# Side-chain changes in a minibinder against RsmD

The target was 16S rRNA (guanine(966)-N(2))-methyltransferase RsmD from a Chloroflexota bacterium.

Target sequence: MLLIVTGGIAKGTKLKLPNEKITRPTSQKMRESLFSIIENFKIDYKVVFDMYAGSGMLGIEALSRGAESCVFVESNKRICSVIRSNLISTDLIGKSEIVHASIGRWKASINHDPTLILVDPPFNDEQKWIKIEKSLGDLTSYKDLILVIEHFHKDIAPEFICGINKFRTRRHGDSIISFYKI

Starting minibinder sequence: MMSKEALKELEKYYKKLKKLAKKGRKNPDDKKVNKKMKKLLKKMMRFEKENGYNIFYQLQKSVIASYGNPKDFVDDVEFLLSRIKKFLKKNS

Predicted complex (target, then binder):
């Protein structure tokens, strides 16, 4: 299966998938749709967090489409190496920070001031919601921030997380993407 | 958003859970106190579901998932309490 950047300056670059079968790739059509929706919010692409980064596909897509920097958080050291390889092949490594850490224990730095947070937790993790809360804390001070969480369609995402409200959802197959802002 | 009536009920649950969490912090391995907290969390989840809310429902479910590790469970209950407190202040 080919994992290809769909837009921006790295469009068409092939990305490597991890050997581990722990991530499902977001389809090309879903990535295009997701970023079209994000762009309609007219937020400034400055700092992006890619939490549960996997191959780095979503964070790399954001960087390719004009984000100034991205922090990739991934708990598996071998997967972190795949992220680094993909950042080199897309020529985006200079805009990137790779953090080898678990969501729930890693704490977002107030010095980053993110405008887009992308979260793709394992579908079967019953503790995913509290882990997200622990890592991100209270997001109410970021008036131009969008939090995006992908989850299994049978999991009902909270109406309120990290101090901010769900305002939109989009279903794609077995997944729902939930969008949160002030 | 929660109605004024629902906010009052949430505050009652918050106070009960906070009292139990104080006892649980003193002895996290106390199965009796932890079992009471788990039962109260399930009641809080039913309250939200029956009244059409999904504010803390998923967070409460996540906290219950840590029940098998008493220290993690008490920590997670305290985290939930801090979130509920902040929510109640914002909506009072």
């Amino acid at each position: 299966m080919l994992l290809i950047v769909t837009g921006g300056i790295a469009k068409g670059t092939k990305l490597k998938l991890p050997n581990e079968k722990i991530t499902r790739p977001t389809s090309q059509k879903m990535r295009e749709s997701l970023f079209s929706i994000i762009e309609n919010f007219k937020i400034d692409y400055k700092v992006v967090f890619d939490m549960y980064a996997g191959s780095g596909m979503l964070g790399i897509e954001a960087l390719s489409r004009g984000a100034e920097s991205c922090v990739f958080v991934e708990s598996n050291k071998r997967i972190c190496s795949v992220i680094r390889s993909n950042l080199i092949s897309t020529d985006l490594i200079g805009k990137s920070e790779i953090v080898h850490a678990s969501i729930g224990r890693w704490k977002a730095s107030i010095n980053h001031d993110p405008t887009l947070i992308l979260v793709d937790p394992p579908f079967n993790d019953e503790q995913k919601w509290i882990k997200i809360e622990k890592s991100l804390g209270d997001l109410t001070s970021y008036k131009d921030l969008i939090l995006v969480i992908e989850h299994f369609h049978k999991d009902i995402a909270p109406e309120f997380i990290c101090g901010i409200n769900k305002f939109r959802t989009r279903r794609h197959g077995d997944s729902i993407i939930s969008f949160y802002k002030i | 958003m929660m109605s004024k009536e629902a906010l009052k009920e949430l505050e009652k649950y918050y106070k009960k859970l906070k009292k139990l969490a104080k006892k649980g912090r003193k002895n996290p391995d106390d199965k009796k106190v932890n079992k009471k907290m788990k039962k109260l969390l399930k009641k809080m989840m039913r309250f939200e579901k029956e009244n059409g809310y999904n504010i803390f429902y998923q967070l409460q479910k996540s906290v219950i998932a840590s029940y098998g590790n008493p220290k993690d469970f008490v920590d997670d209950v305290e985290f939930l309490l801090s979130r509920i407190k902040k929510f109640l202040k914002k909506n009072s």

Every structure and binding outcome described here was predicted by computation, and none was measured.

## F to H at position 79

Changing F to H at position 79, in binder helix 4, ranked far higher than the starting design. Histidine kept phenylalanine's packing against target I130, E133 and K134 and added a hydrogen bond to E133, so a polar ring probably suited this partly charged surface better. Binder S62 also gained contact with target W129 and hydrogen bonds to the backbone of Q127 and I130. This variant became the reference, the design on which further changes were made and judged.

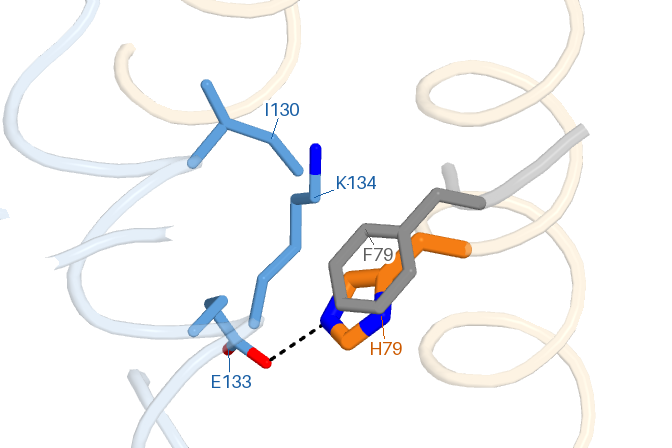
F to H at position 79 beside target I130, E133 and K134, with the old side chain gray, the new one orange and target residues blue. Each close-up shows one of several predicted models, with close polar atoms joined by dashes; the text goes by what most predictions agree on, which may be fewer bonds.

## F to H at position 87

Further along helix 4, F to H at position 87 was predicted to weaken binding greatly. Phenylalanine had rested against target F160, and a smaller, more polar ring may have been a poor partner for that hydrophobic side chain. The variant could not be placed reliably on the target, so its own contacts remained unknown.

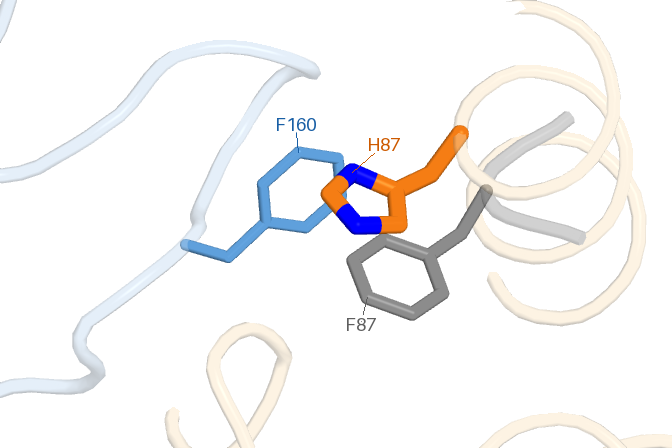
F to H at position 87, overlaid on the earlier design's pose, with target F160.

## D to Y at position 76

The variant with D to Y at position 76, also in helix 4, ranked far below the reference. Aspartate had lain against target I130 and formed a salt bridge with K134. No dependable complex emerged with tyrosine, whose ring may have been too bulky for this spot.

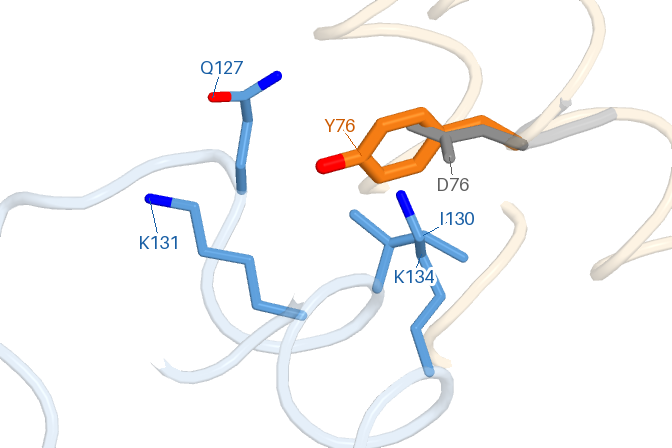
D to Y at position 76, superimposed on the earlier design's pose, with target Q127, I130, K131 and K134.

## F to Y at position 87

Predicted binding was essentially unchanged by F to Y at position 87. Tyrosine met target F160 as phenylalanine had, and binder R83 picked up packing against target D138. Set beside the histidine result, this suggested that the site favored a six-membered aromatic ring and tolerated an added hydroxyl. The reference kept F87.

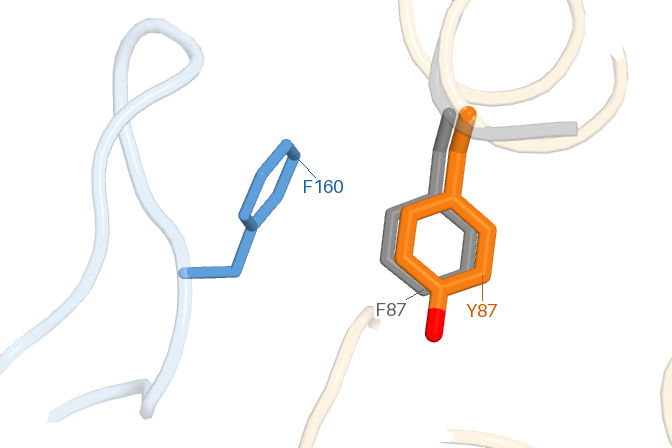
F to Y at position 87, next to target F160.

## Q to K at position 58

In binder helix 3, Q to K at position 58 ranked lower. Lysine preserved the packing against target W129, I156 and P158, but traded glutamine's hydrogen bond to the I156 backbone for a salt bridge with target D155. Binder S62 also lost its bond to the backbone of target Q127. The new charge pair apparently did not make up for these losses.

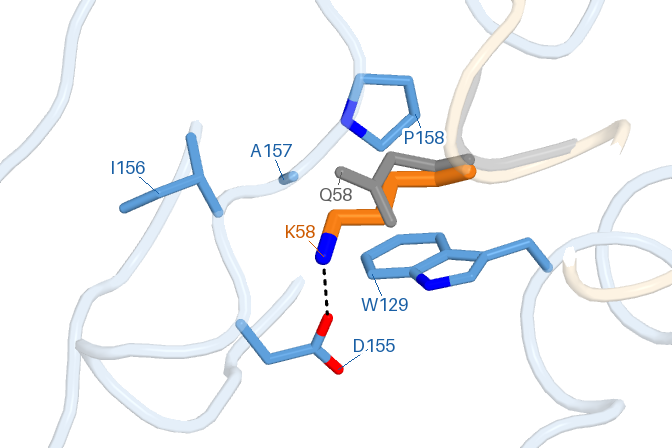
Q to K at position 58, with target W129, D155, I156, A157 and P158.

## H to K at position 79

A large drop in rank followed H to K at position 79. Lysine still lay against target I130, E133 and K134, and binder R83 gained contact with target G163, but the hydrogen bond from position 79 to E133 disappeared. A flexible, positively charged chain seemed unable to replace a compact ring that held its hydrogen-bonding group in place.

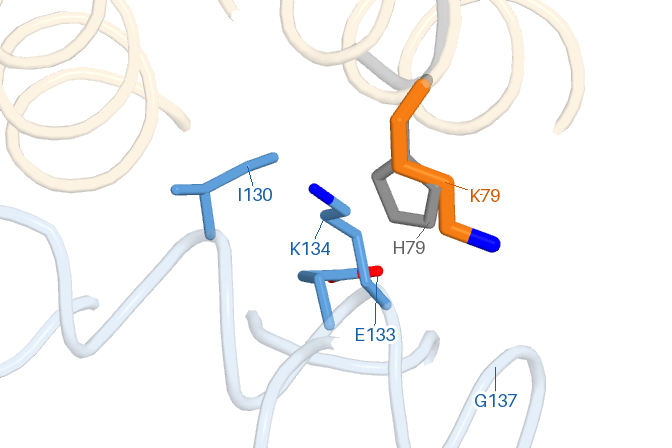
H to K at position 79, among target I130, E133, K134 and G137.

## I to H at position 55

The change from I to H at position 55, in the binder loop before helix 3, was predicted to weaken binding. Isoleucine had contacted target F160. Histidine reached both F160 and E159, while binder S62 lost its hydrogen bond to the backbone of target Q127. Nonpolar contact with F160 may have been worth more than the wider reach of a polar ring.

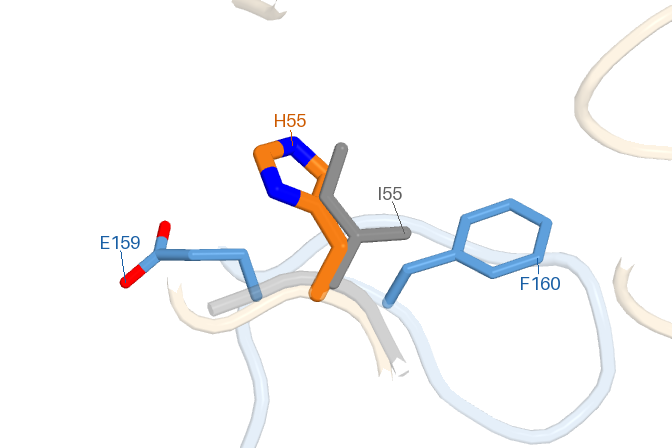
I to H at position 55, alongside target E159 and F160.

## D to Q at position 76

With D to Q at position 76, the design ranked far lower. Glutamine stayed against target I130 but formed a hydrogen bond to Q127 in place of the salt bridge with K134. Elsewhere, binder L59 lost contact with target I130, and binder S66 and R83 lost their hydrogen bonds to target Q127 and the G137 backbone, respectively. The longer side chain may have unsettled both binder helices by reaching for a different partner.

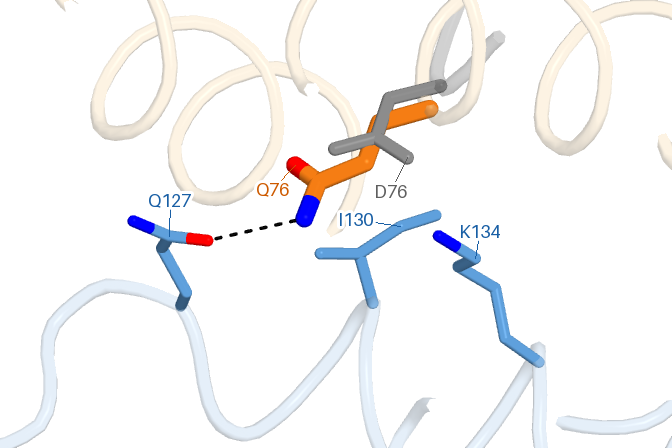
D to Q at position 76, with target Q127, I130 and K134.

## H to D at position 79

Binding was predicted to weaken sharply with H to D at position 79. Histidine had packed against target I130, E133 and K134 and bonded to E133, whereas aspartate gave no trustworthy binding arrangement. Loss of the ring and repulsion from the negatively charged E133 were both plausible causes.

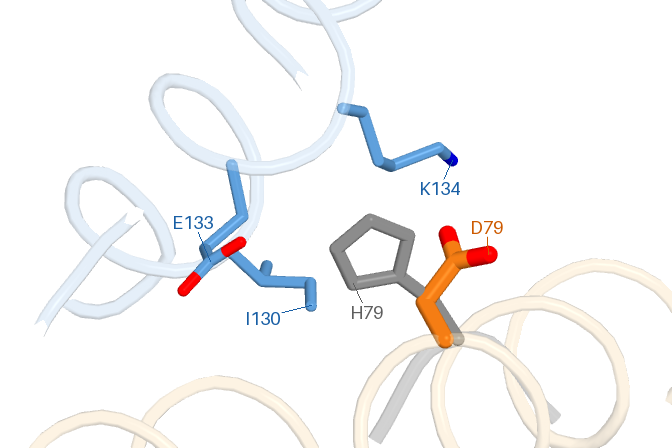
H to D at position 79, shown with target I130, E133 and K134.

## S to I at position 62

Changing S to I at position 62, in helix 3, put the variant far lower in the ranking. Serine had nestled against target Q127, W129 and I130, with hydrogen bonds to the backbone of E126, Q127 and I130. The modelled complex with isoleucine was too uncertain to interpret, but its branched side chain had no hydroxyl to offer and probably did not fit so near the target's main chain.

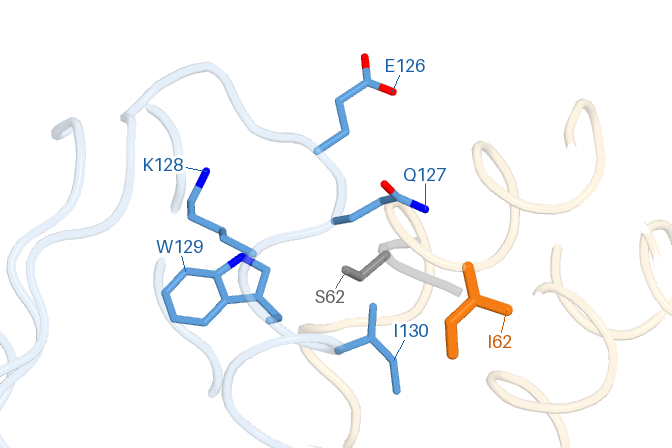
S to I at position 62, laid over the earlier design's pose, with target E126, Q127, K128, W129 and I130.

## R to K at position 83

In helix 4, R to K at position 83 ranked far lower. Arginine had formed salt bridges with target E133 and D138, bonded to the G137 backbone and packed against E133, F160 and C162. Lysine retained the E133 and G137 interactions but lost those with D138, F160 and C162. Positive charge alone appeared insufficient, probably because spanning these partners took arginine's longer reach and broad guanidinium group.

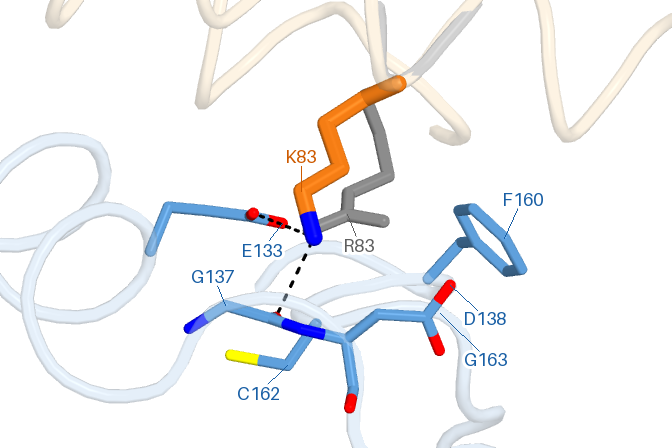
R to K at position 83, with target E133, G137, D138, F160, C162 and G163.

## S to Y at position 62

The variant carrying S to Y at position 62 was predicted to bind much more weakly. It had no well-defined placement to compare with serine's close fit against the target backbone. Tyrosine did carry a hydroxyl, but at the end of a large ring, presumably too far out to reproduce serine's hydrogen bonds.

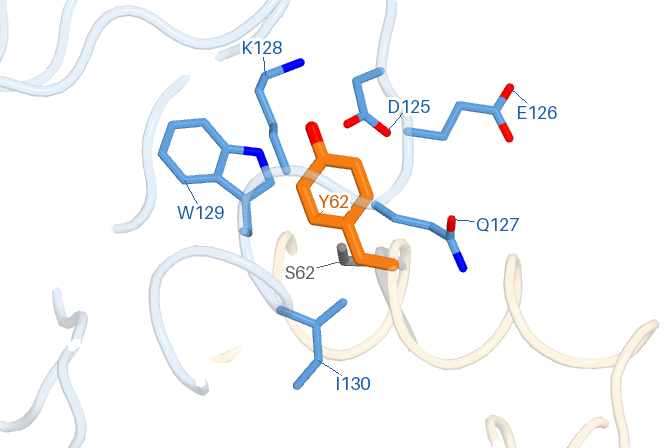
S to Y at position 62, overlaid on the earlier design's pose, with target residues D125 through I130.

## Q to H at position 58

The ranking fell steeply with Q to H at position 58. Like glutamine, histidine touched target W129, I156 and P158 and formed a hydrogen bond to the I156 backbone. The contacts therefore did not explain the result.

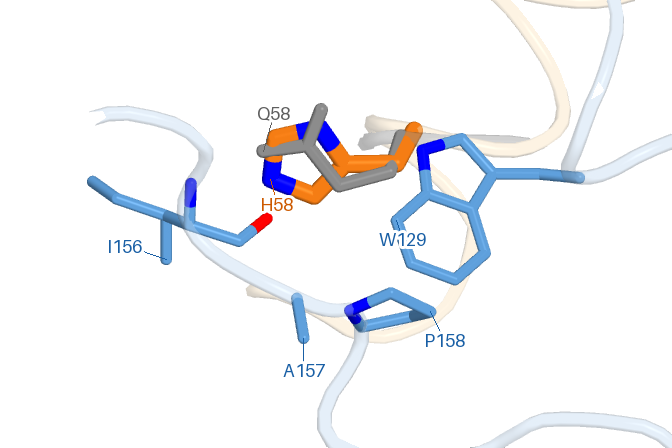
Q to H at position 58, beside target W129, I156, A157 and P158.

## S to L at position 62

Changing S to L at position 62 ranked far below the reference. No credible bound structure was obtained, and leucine's side chain could not have supplied serine's hydrogen bonds to the target backbone. Isoleucine, tyrosine and leucine differed in shape and polarity but were all larger than serine, which pointed to limited room as a shared problem.

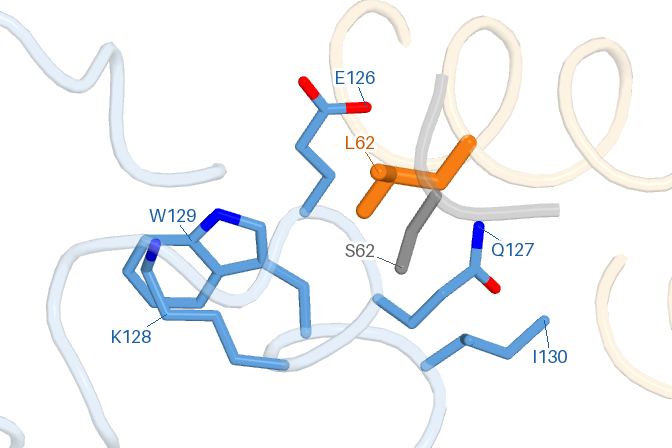
S to L at position 62, with target E126, Q127, K128, W129 and I130.

## N to W at position 54

In the loop before helix 3, N to W at position 54 was predicted to weaken binding substantially. The main-chain hydrogen bond with target E159 survived, but asparagine's bond to the A157 backbone gave way to packing against I156. Binder R83 also shifted its packing from target F160 to D138. A large aromatic surface seemed a poor exchange for a small amide able to bond to the target's main chain.

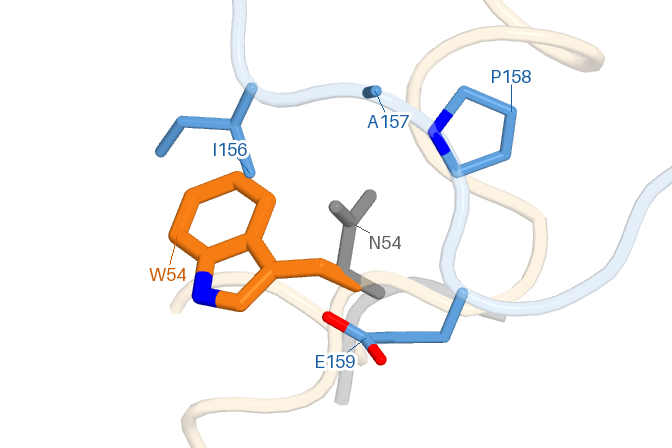
N to W at position 54, near target I156, A157, P158 and E159.

## N to I at position 54

The variant with N to I at position 54 also ranked far lower. Isoleucine touched target I156 and E159 and kept the main-chain bond with E159, but the bond to A157 was again missing. Binder S62 lost its bonds to the backbone of target Q127 and I130, and binder R83 again exchanged packing against target F160 for D138. Both changes at this position suggested that extra nonpolar contact could not replace asparagine's hydrogen bond.

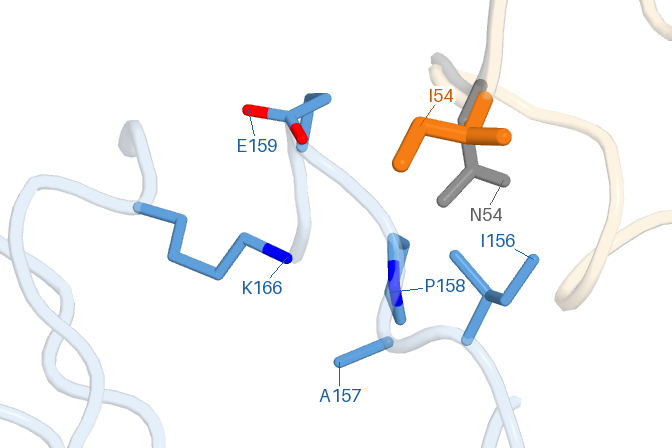
N to I at position 54, with target I156, A157, P158, E159 and K166.

## D to N at position 76

Changing D to N at position 76 was predicted to strengthen binding. Asparagine stayed against target I130 and engaged K134 through a hydrogen bond instead of a salt bridge. Binder R83 gained packing against target D138, while binder S66 lost its hydrogen bond to target Q127. Taken with the tyrosine and glutamine results, this suggested that a short polar side chain mattered more than negative charge, although the contacts did not settle why the neutral form ranked higher. This variant, carrying both H79 and N76, became the reference.

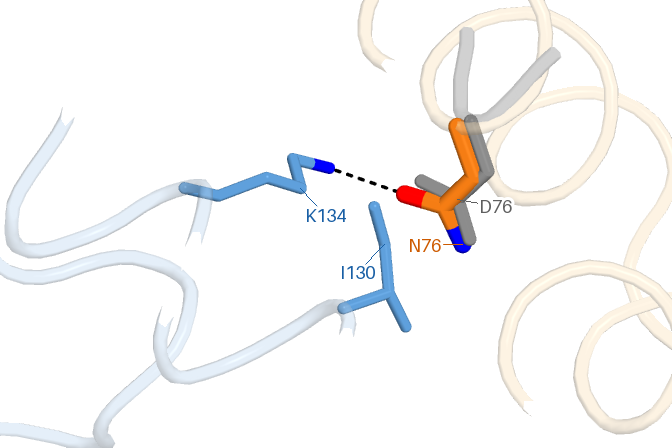
D to N at position 76, next to target I130 and K134.

## A to T at position 65

Against the new reference, A to T at position 65, in helix 3, ranked far lower. Both side chains contacted target E126. Binder S62 lost a hydrogen bond that it made to the backbone of target W129 in the reference, and binder R83 gained packing against target E133. The branched threonine may have disturbed the fit around S62, a helical turn away, though these small differences hardly accounted for so large a drop.

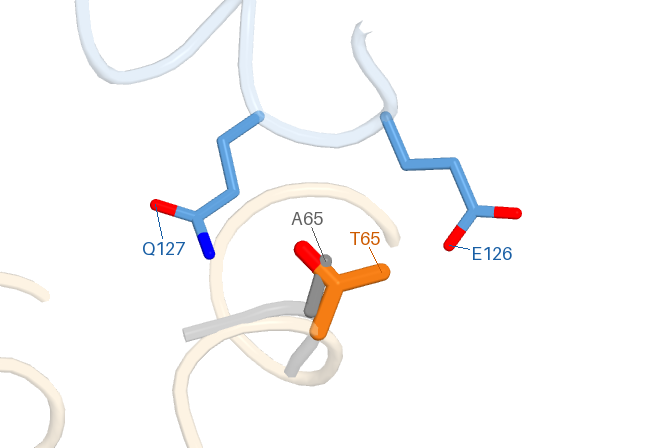
A to T at position 65, beside target E126 and Q127.

## The design with H79 and N76

The best design overall combined F to H at position 79 with D to N at position 76. It ranked far higher than the starting design, and its interface was predicted with confidence.

Final sequence: MMSKEALKELEKYYKKLKKLAKKGRKNPDDKKVNKKMKKLLKKMMRFEKENGYNIFYQLQKSVIASYGNPKDFVDNVEHLLSRIKKFLKKNS

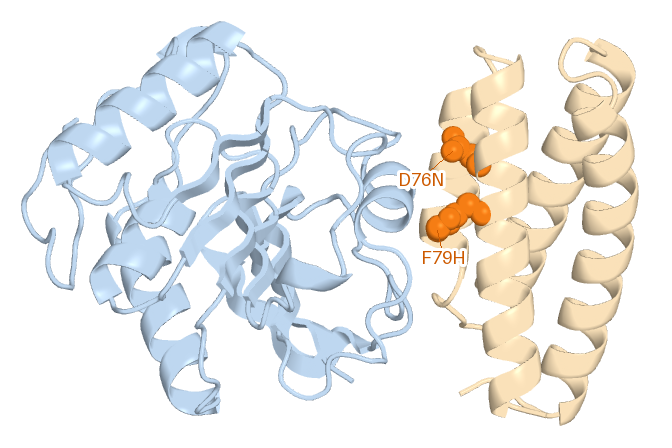
The whole final complex, with the target pale blue, the binder pale orange and the side chains changed from the start as orange spheres.

## What the predictions favored against RsmD

On binder helix 4, the predictions favored polar side chains of a particular length and shape. Asparagine at position 76 bonded to target K134, histidine at 79 bonded to target E133, and both rested against target I130. Arginine at 83 linked target E133 and D138 while reaching F160 and C162. Glutamine or tyrosine at 76, lysine or aspartate at 79, and lysine at 83 were all strongly disfavored.

On helix 3 and the preceding loop, the preferred binder residues were N54, Q58 and S62, each hydrogen-bonded to the target backbone, together with a small alanine at 65. Every replacement tried at these positions ranked lower, and added bulk at 54, 62 or 65 stood out as something to avoid.

Around target F160, the predictions favored hydrophobic partners: isoleucine at binder position 55 and phenylalanine or tyrosine at 87, with histidine disfavored at both. Binder F56, L59, V63, S66 and K86 also contacted the target in the final model, but they were never changed, so their preferences remained untested.